# Nanobody substitutions against Csm2

The target was the CRISPR system Cms protein Csm2 from Cardiobacterium hominis.

Target sequence: MNVNLKDIQLQAPLQANIFSDIAARAAEDISQNKEQNKASQIRKYYDELLLWHNKIQQEQGDEARQKKYHDAAPFIQMLKAKVAYARGRKSGGKTLLDDNFVAIFNRLIDQISDPATLKNAKLFFEAMLGYRKAYETKNS

Starting nanobody, numbered sequentially along the chain: EVKLVESGGGLVQPGGSLRLSCAASGSIGIINIMGWYRQTPGKQRDLVADIGYAGRTDYGDSVKGRFTISRDNTKNTVYLQMNSLKPEDTAVYYCYGHVAFLGEYWGQGTQVTVSS

Computed backbone of the complex, before any changes:
């Protein structure tokens, strides 16, 4: 895996290249096999993070958002179990997700501890999906 | 505006070598993939080799073991070392780049001719 997981640090202050160089390296790492980590299979985990981010941001004021985060935290953490399950599922003889995606996703979830780090996890995943677009089709 | 500028094509004898270069210029961020495609008259462009931002490489079957792709991210430049050239390697070689969030770009093409 080309990305160093330690470089994925979502607690402020953020590295200037967190959503550029680091996310682009992560995107390459999850694009090693065309039959794994398909957009349809990984986007739903982004959508789950986005959903929780949006629910928390609907609250008025930092105290209310923090309280909403604490209510949401168990369900955000449950995404690790969902990814582990999908890693065990197969389509066409290959697992839906590979070890690189699982490692990167688990690193993102492990970095989430409040509304701000949840936002940063969502942004990192969004950047990674954006950089990943280059690998979806490589024909002339 | 993103531009890909190729160099290094030409005429070479069978068994010889050539090195192609392609530099990307303009206001650009990350170039996810840089590489080379080639085209003979009446045929589609075929992948020769590409290289990702973090160094992942992919080669066309007919060039594996003879061609080596590399890139320098500080110069936004991709290189193709072509060894043990054969007449069937004769083609127009196009530089390719996928610039993050902007899409695909192509160079003007450079002729490589392998002939005795």

All structures and binding effects described here were predicted, and none was measured.

## Step 1: Y53L and D58N

In the binder's CDR2 loop, Y53 hydrogen-bonded to target D21, lay against A24 and R25, and bonded to E28 through its backbone. Binder D58 formed a salt bridge with target K138. Computed binding went down sharply, and the starting design was kept. No reliable pose emerged. Losing either the hydroxyl or the negative charge could have been responsible.

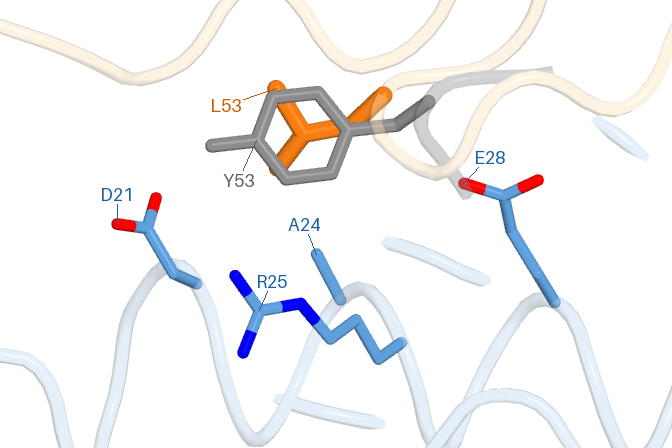
Y53L near target D21, A24, R25 and E28, with the old side chain gray, the new one orange and target residues blue. In every panel, a dashed line is a polar contact in that particular model; the discussion ignores those that don't recur across predictions.

## Step 2: H98F

Binder H98, in CDR3, rested against target A134. With phenylalanine there, computed binding went far down. The variant could not be placed with confidence, leaving the cause unexplained.

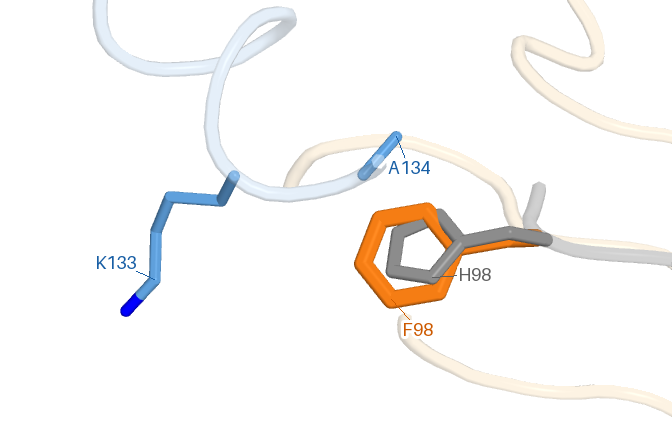
H98F with target K133 and A134.

## Step 3: A54E and G55F

Both CDR2 residues made backbone hydrogen bonds to target E28, and A54 also touched target N2, R25 and E28. Computed binding went down steeply, with no dependable model of the complex. Glutamate may have been repelled by E28, or phenylalanine may have strained a turn suited to glycine.

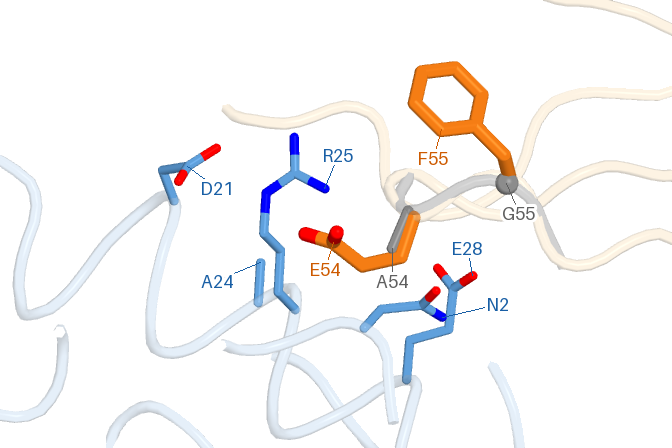
A54E and G55F, laid onto the earlier pose, near target N2, R25 and E28.

## Step 4: M34F and Y53I

Binder M34, in CDR1, had no steady target contact, whereas Y53 lay along the target helix from D21 to E28. The pair sent computed binding down, and the pose was uncertain. Isoleucine could not supply tyrosine's side-chain hydrogen bond, though phenylalanine might also have disturbed the nanobody's core.

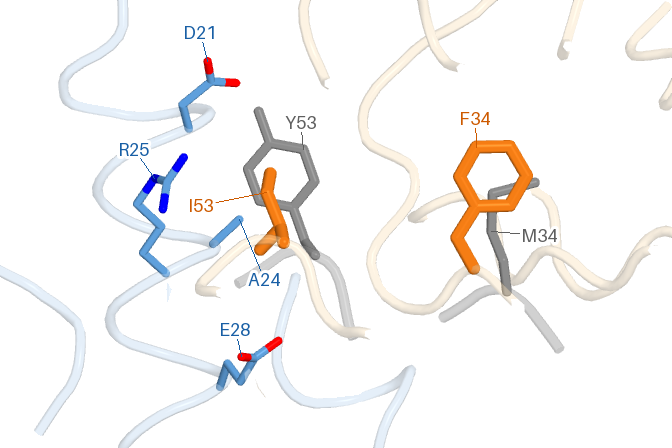
Y53I and M34F with target D21, A24, R25 and E28.

## Step 5: N32W and Y53E

Binder N32, in CDR1, hydrogen-bonded to the backbone of target Y131 and touched A134, while Y53 bonded to target D21. Computed binding went down by a wide margin. No convincing pose was found. An acid near target D21 and E28 was a plausible liability, but tryptophan's effect could not be separated from it.

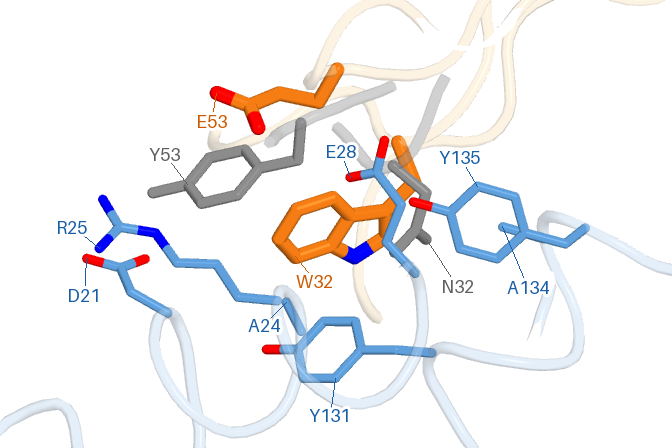
N32W and Y53E near target D21, E28, Y131 and A134.

## Step 6: I30G and Y53H

Binder I30, in CDR1, contacted target S20, A24 and Y131, spanning two helices, and Y53 shared the contact with A24. Computed binding went far down, and the binder's placement was unresolved. Glycine removed a hydrophobic side chain, while histidine may have been too short to reach target D21.

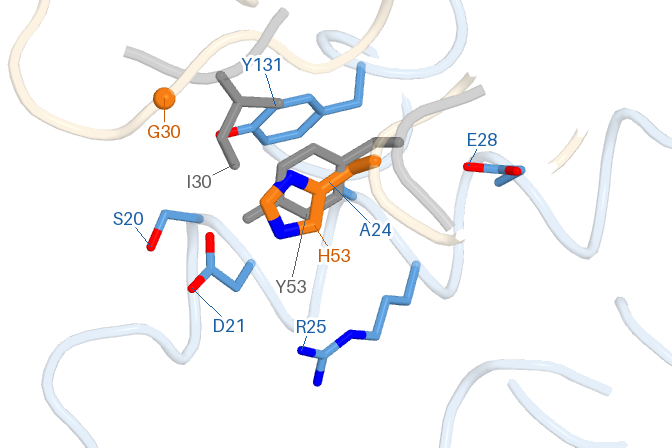
Y53H and I30G with target S20, D21, A24 and Y131.

## Step 7: D50P and A54S

Binder D50, at the start of CDR2, formed a salt bridge with target K138, and A54 sat against target N2, R25 and E28. Together the substitutions drove computed binding down heavily, leaving no trustworthy pose. Proline removed the charge and could have distorted the strand, while serine made a small contact polar.

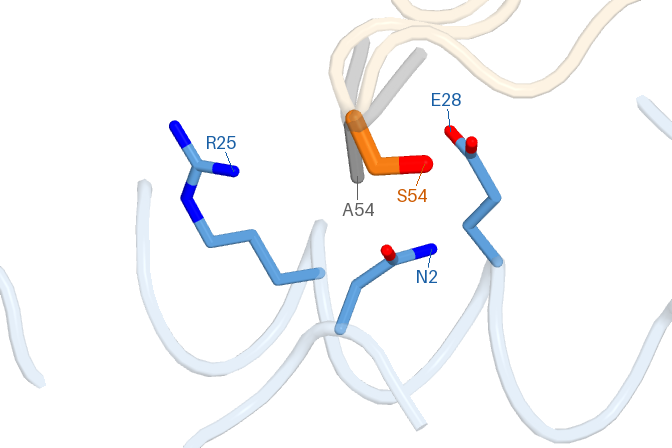
A54S, laid onto the earlier pose, near target N2, R25 and E28.

## Step 8: R56N

Binder R56, in CDR2, lay against target E28 and Q32, close to the like charge of K138. Its backbone bonded to E28, and it also hydrogen-bonded to the Q32 backbone. Computed binding went down sharply. No pose was secure, but short, neutral asparagine presumably lacked the reach or charge that suited E28.

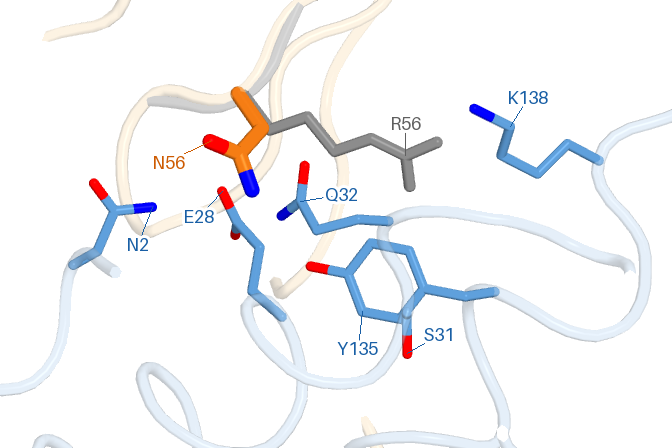
R56N, laid onto the earlier pose, near target E28, Q32 and K138.

## Step 9: I30A and R56N

Binder I30 touched target S20, A24 and Y131, and R56 ran alongside target E28 and Q32. Again computed binding went far down, without a reliable pose. R56N had done as much alone, so little could be learned about the alanine.

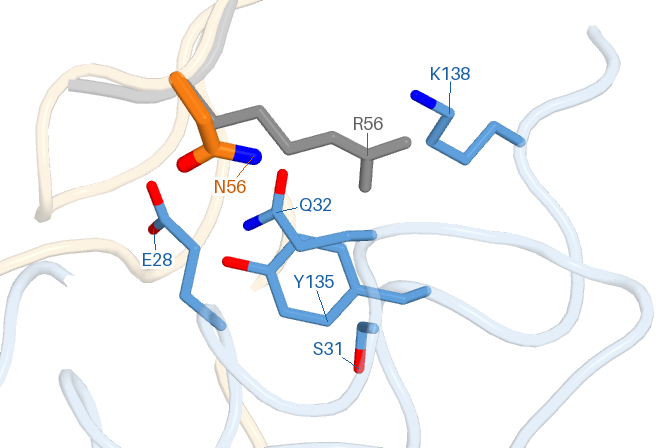
R56N, laid onto the earlier pose, with target E28, S31, Q32 and Y135.

## Step 10: G52Y and G55R

In CDR2, G52 only grazed target E28 and Y135, while the G55 backbone bonded to E28. Computed binding went down steeply, and the complex could not be modelled confidently. Either large side chain might have crowded the loop or changed its shape.

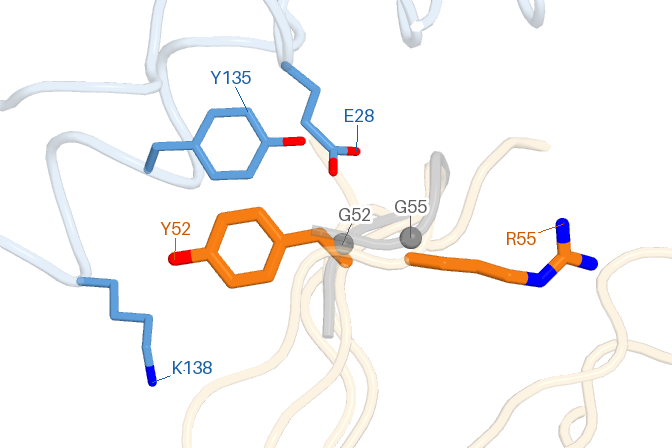
G52Y and G55R near target E28, Y135 and K138.

## Step 11: R56K

This substitution replaced the arginine beside target E28 and Q32 with another basic residue. Computed binding stayed about level, and the starting design remained the best so far. Lysine kept the backbone bond to E28, the packing against both residues and the proximity to target K138, but lost the bond to the Q32 backbone. Given the asparagine result, length or positive charge appeared to matter more than that bond.

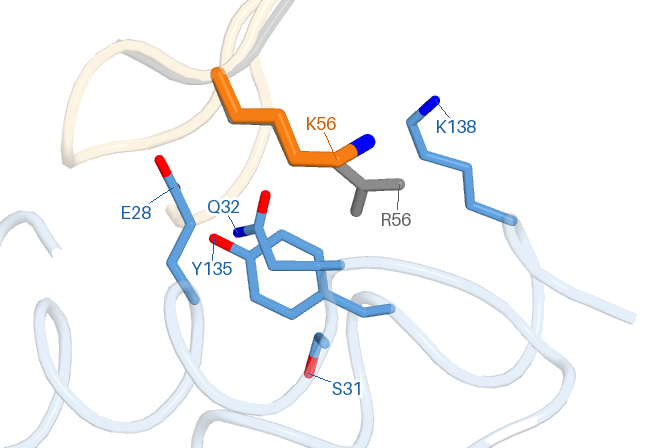
R56K with target E28, Q32 and K138.

## Step 12: I33A and Y53H

Binder I33, in CDR1, nestled against target A134, Y135 and K138, while Y53 engaged the other helix around D21. Computed binding went a long way down, and no pose was convincing. Alanine may have left a hydrophobic gap, although Y53H had also been part of an earlier large decline.

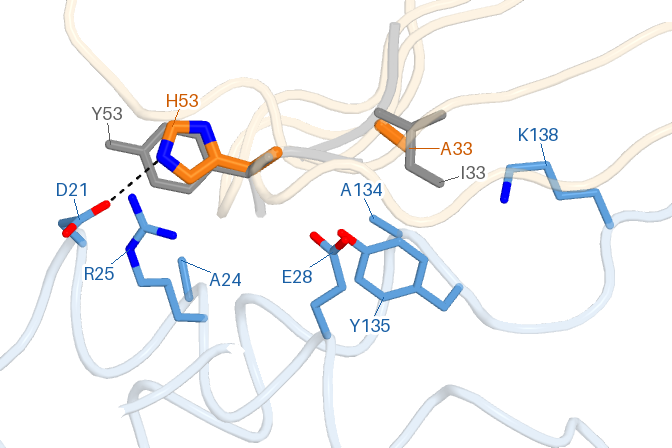
Y53H and I33A near target D21, A24, A134 and Y135.

## Step 13: N32F

Binder N32 offered a hydrogen bond to the target Y131 backbone and a contact with A134. With phenylalanine, computed binding went up, and this variant became the best design so far.

The ring lay against target A24, A27, E28, Y131, R132 and Y135. Elsewhere, binder R56 gained a contact with target Y135, and binder A54 lost its contact with target R25. Filling the largely nonpolar groove between the helices probably outweighed the lost hydrogen bond. The following steps built on this design.

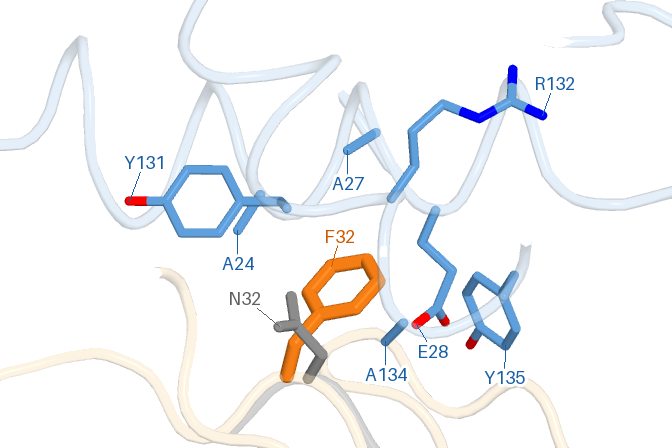
N32F with target A24, A27, E28, Y131, R132 and Y135.

## Step 14: Y53W and G55E

Binder Y53 bonded to target D21 and covered D21, A24 and R25, and both residues made backbone bonds to target E28. Computed binding went down relative to the N32F design. The hydrogen bonds all survived, but tryptophan packed only against A24. Poorer packing or the new acid near E28 could explain the decline.

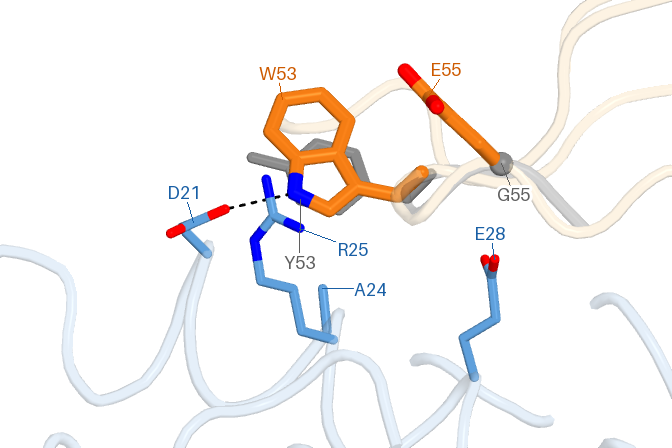
Y53W and G55E near target D21, A24, R25 and E28.

## Step 15: H98F

Binder H98 still touched target A134 when this substitution was made in the N32F design. Computed binding went down, and histidine was retained. Phenylalanine touched the same alanine, so the contacts did not explain the loss.

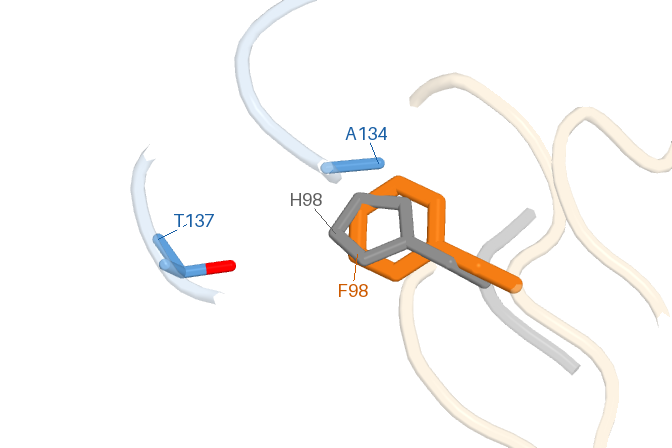
H98F with target A134 and T137.

## Step 16: I30R and Y53W

Binder I30 lay against target S20, A24 and Y131, and Y53 against target D21, A24 and R25. Computed binding went down sharply, with no credible pose. Arginine may have suited the mostly nonpolar patch poorly, though tryptophan could have contributed.

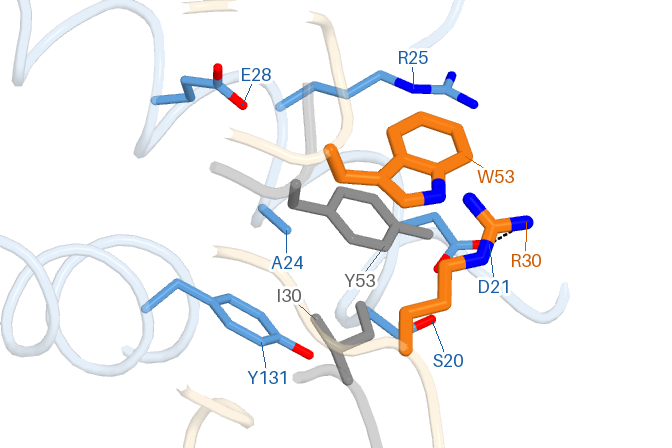
Y53W and I30R near target S20, D21, A24 and Y131.

## Step 17: A54S

Binder A54 touched target N2 and E28 and made a backbone bond to E28. Serine alone took computed binding far down. It kept that bond and the N2 contact but no longer packed against E28, and binder I30 lost touch with target A24. The position seemed to prefer a small nonpolar group, although these modest shifts hardly accounted for so large a loss.

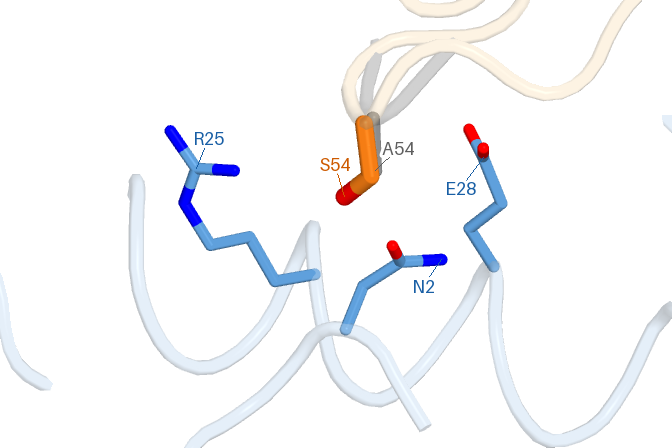
A54S with target N2, R25 and E28.

## Step 18: I33V and H98F

In the N32F design, binder I33 contacted target A134 and Y135, and H98 contacted target A134. Computed binding went up, and both substitutions were kept.

Valine preserved isoleucine's contacts, while F98 reached target K133 as well as A134. Binder framework residue Y37 gained a contact with target K138, and binder A100 with target G130. Binder I30 lost target A24, and binder F101 lost target Y131. Since H98F alone had lowered computed binding, the smaller valine may have let the ring settle differently. I33V was never tried alone, so its effect without F98 remained unknown.

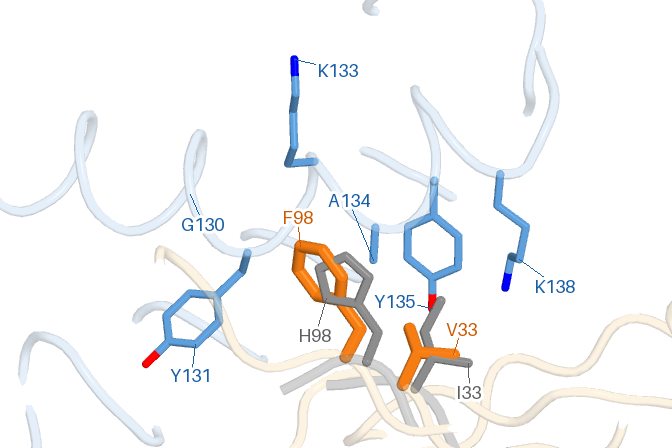
I33V and H98F with target K133, A134, Y135 and K138.

## The final design

The best design overall carried N32F, I33V and H98F. Its computed binding was far above that of the start, and its interface was predicted with moderate confidence.

Final sequence: EVKLVESGGGLVQPGGSLRLSCAASGSIGIIFVMGWYRQTPGKQRDLVADIGYAGRTDYGDSVKGRFTISRDNTKNTVYLQMNSLKPEDTAVYYCYGFVAFLGEYWGQGTQVTVSS

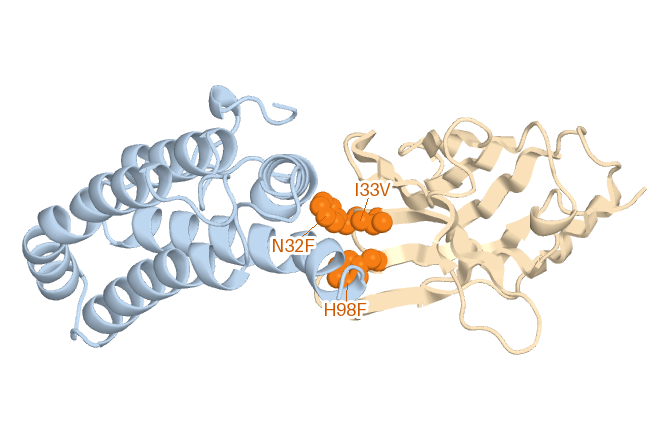
The final complex, with the target pale blue, the binder pale orange and side chains that differ from the start as orange spheres.

## What Csm2 wants from a binder

The predictions favored phenylalanine at binder position 32, between the target helix bearing A24 and A27 and the one bearing Y131 and Y135. Beside it, they favored V33 and F98 as a pair around target A134. Binder I30, A100 and F101 extended the nonpolar surface across target S20, G130 and Y131.

In CDR2, the backbone of binder residues 53 to 56 held target E28. The predictions favored alanine at 54 and a long, basic residue at 56. They also supported keeping Y53 for target D21, glycines at 52 and 55, and D50 for the salt bridge to target K138, although those positions were changed only in pairs.

The clearest things to avoid, by these predictions, were serine at 54, asparagine at 56 and F98 alongside I33. More tentatively, they argued against acids near target E28, bulk at the CDR2 glycines, and very small or charged residues at binder position 30.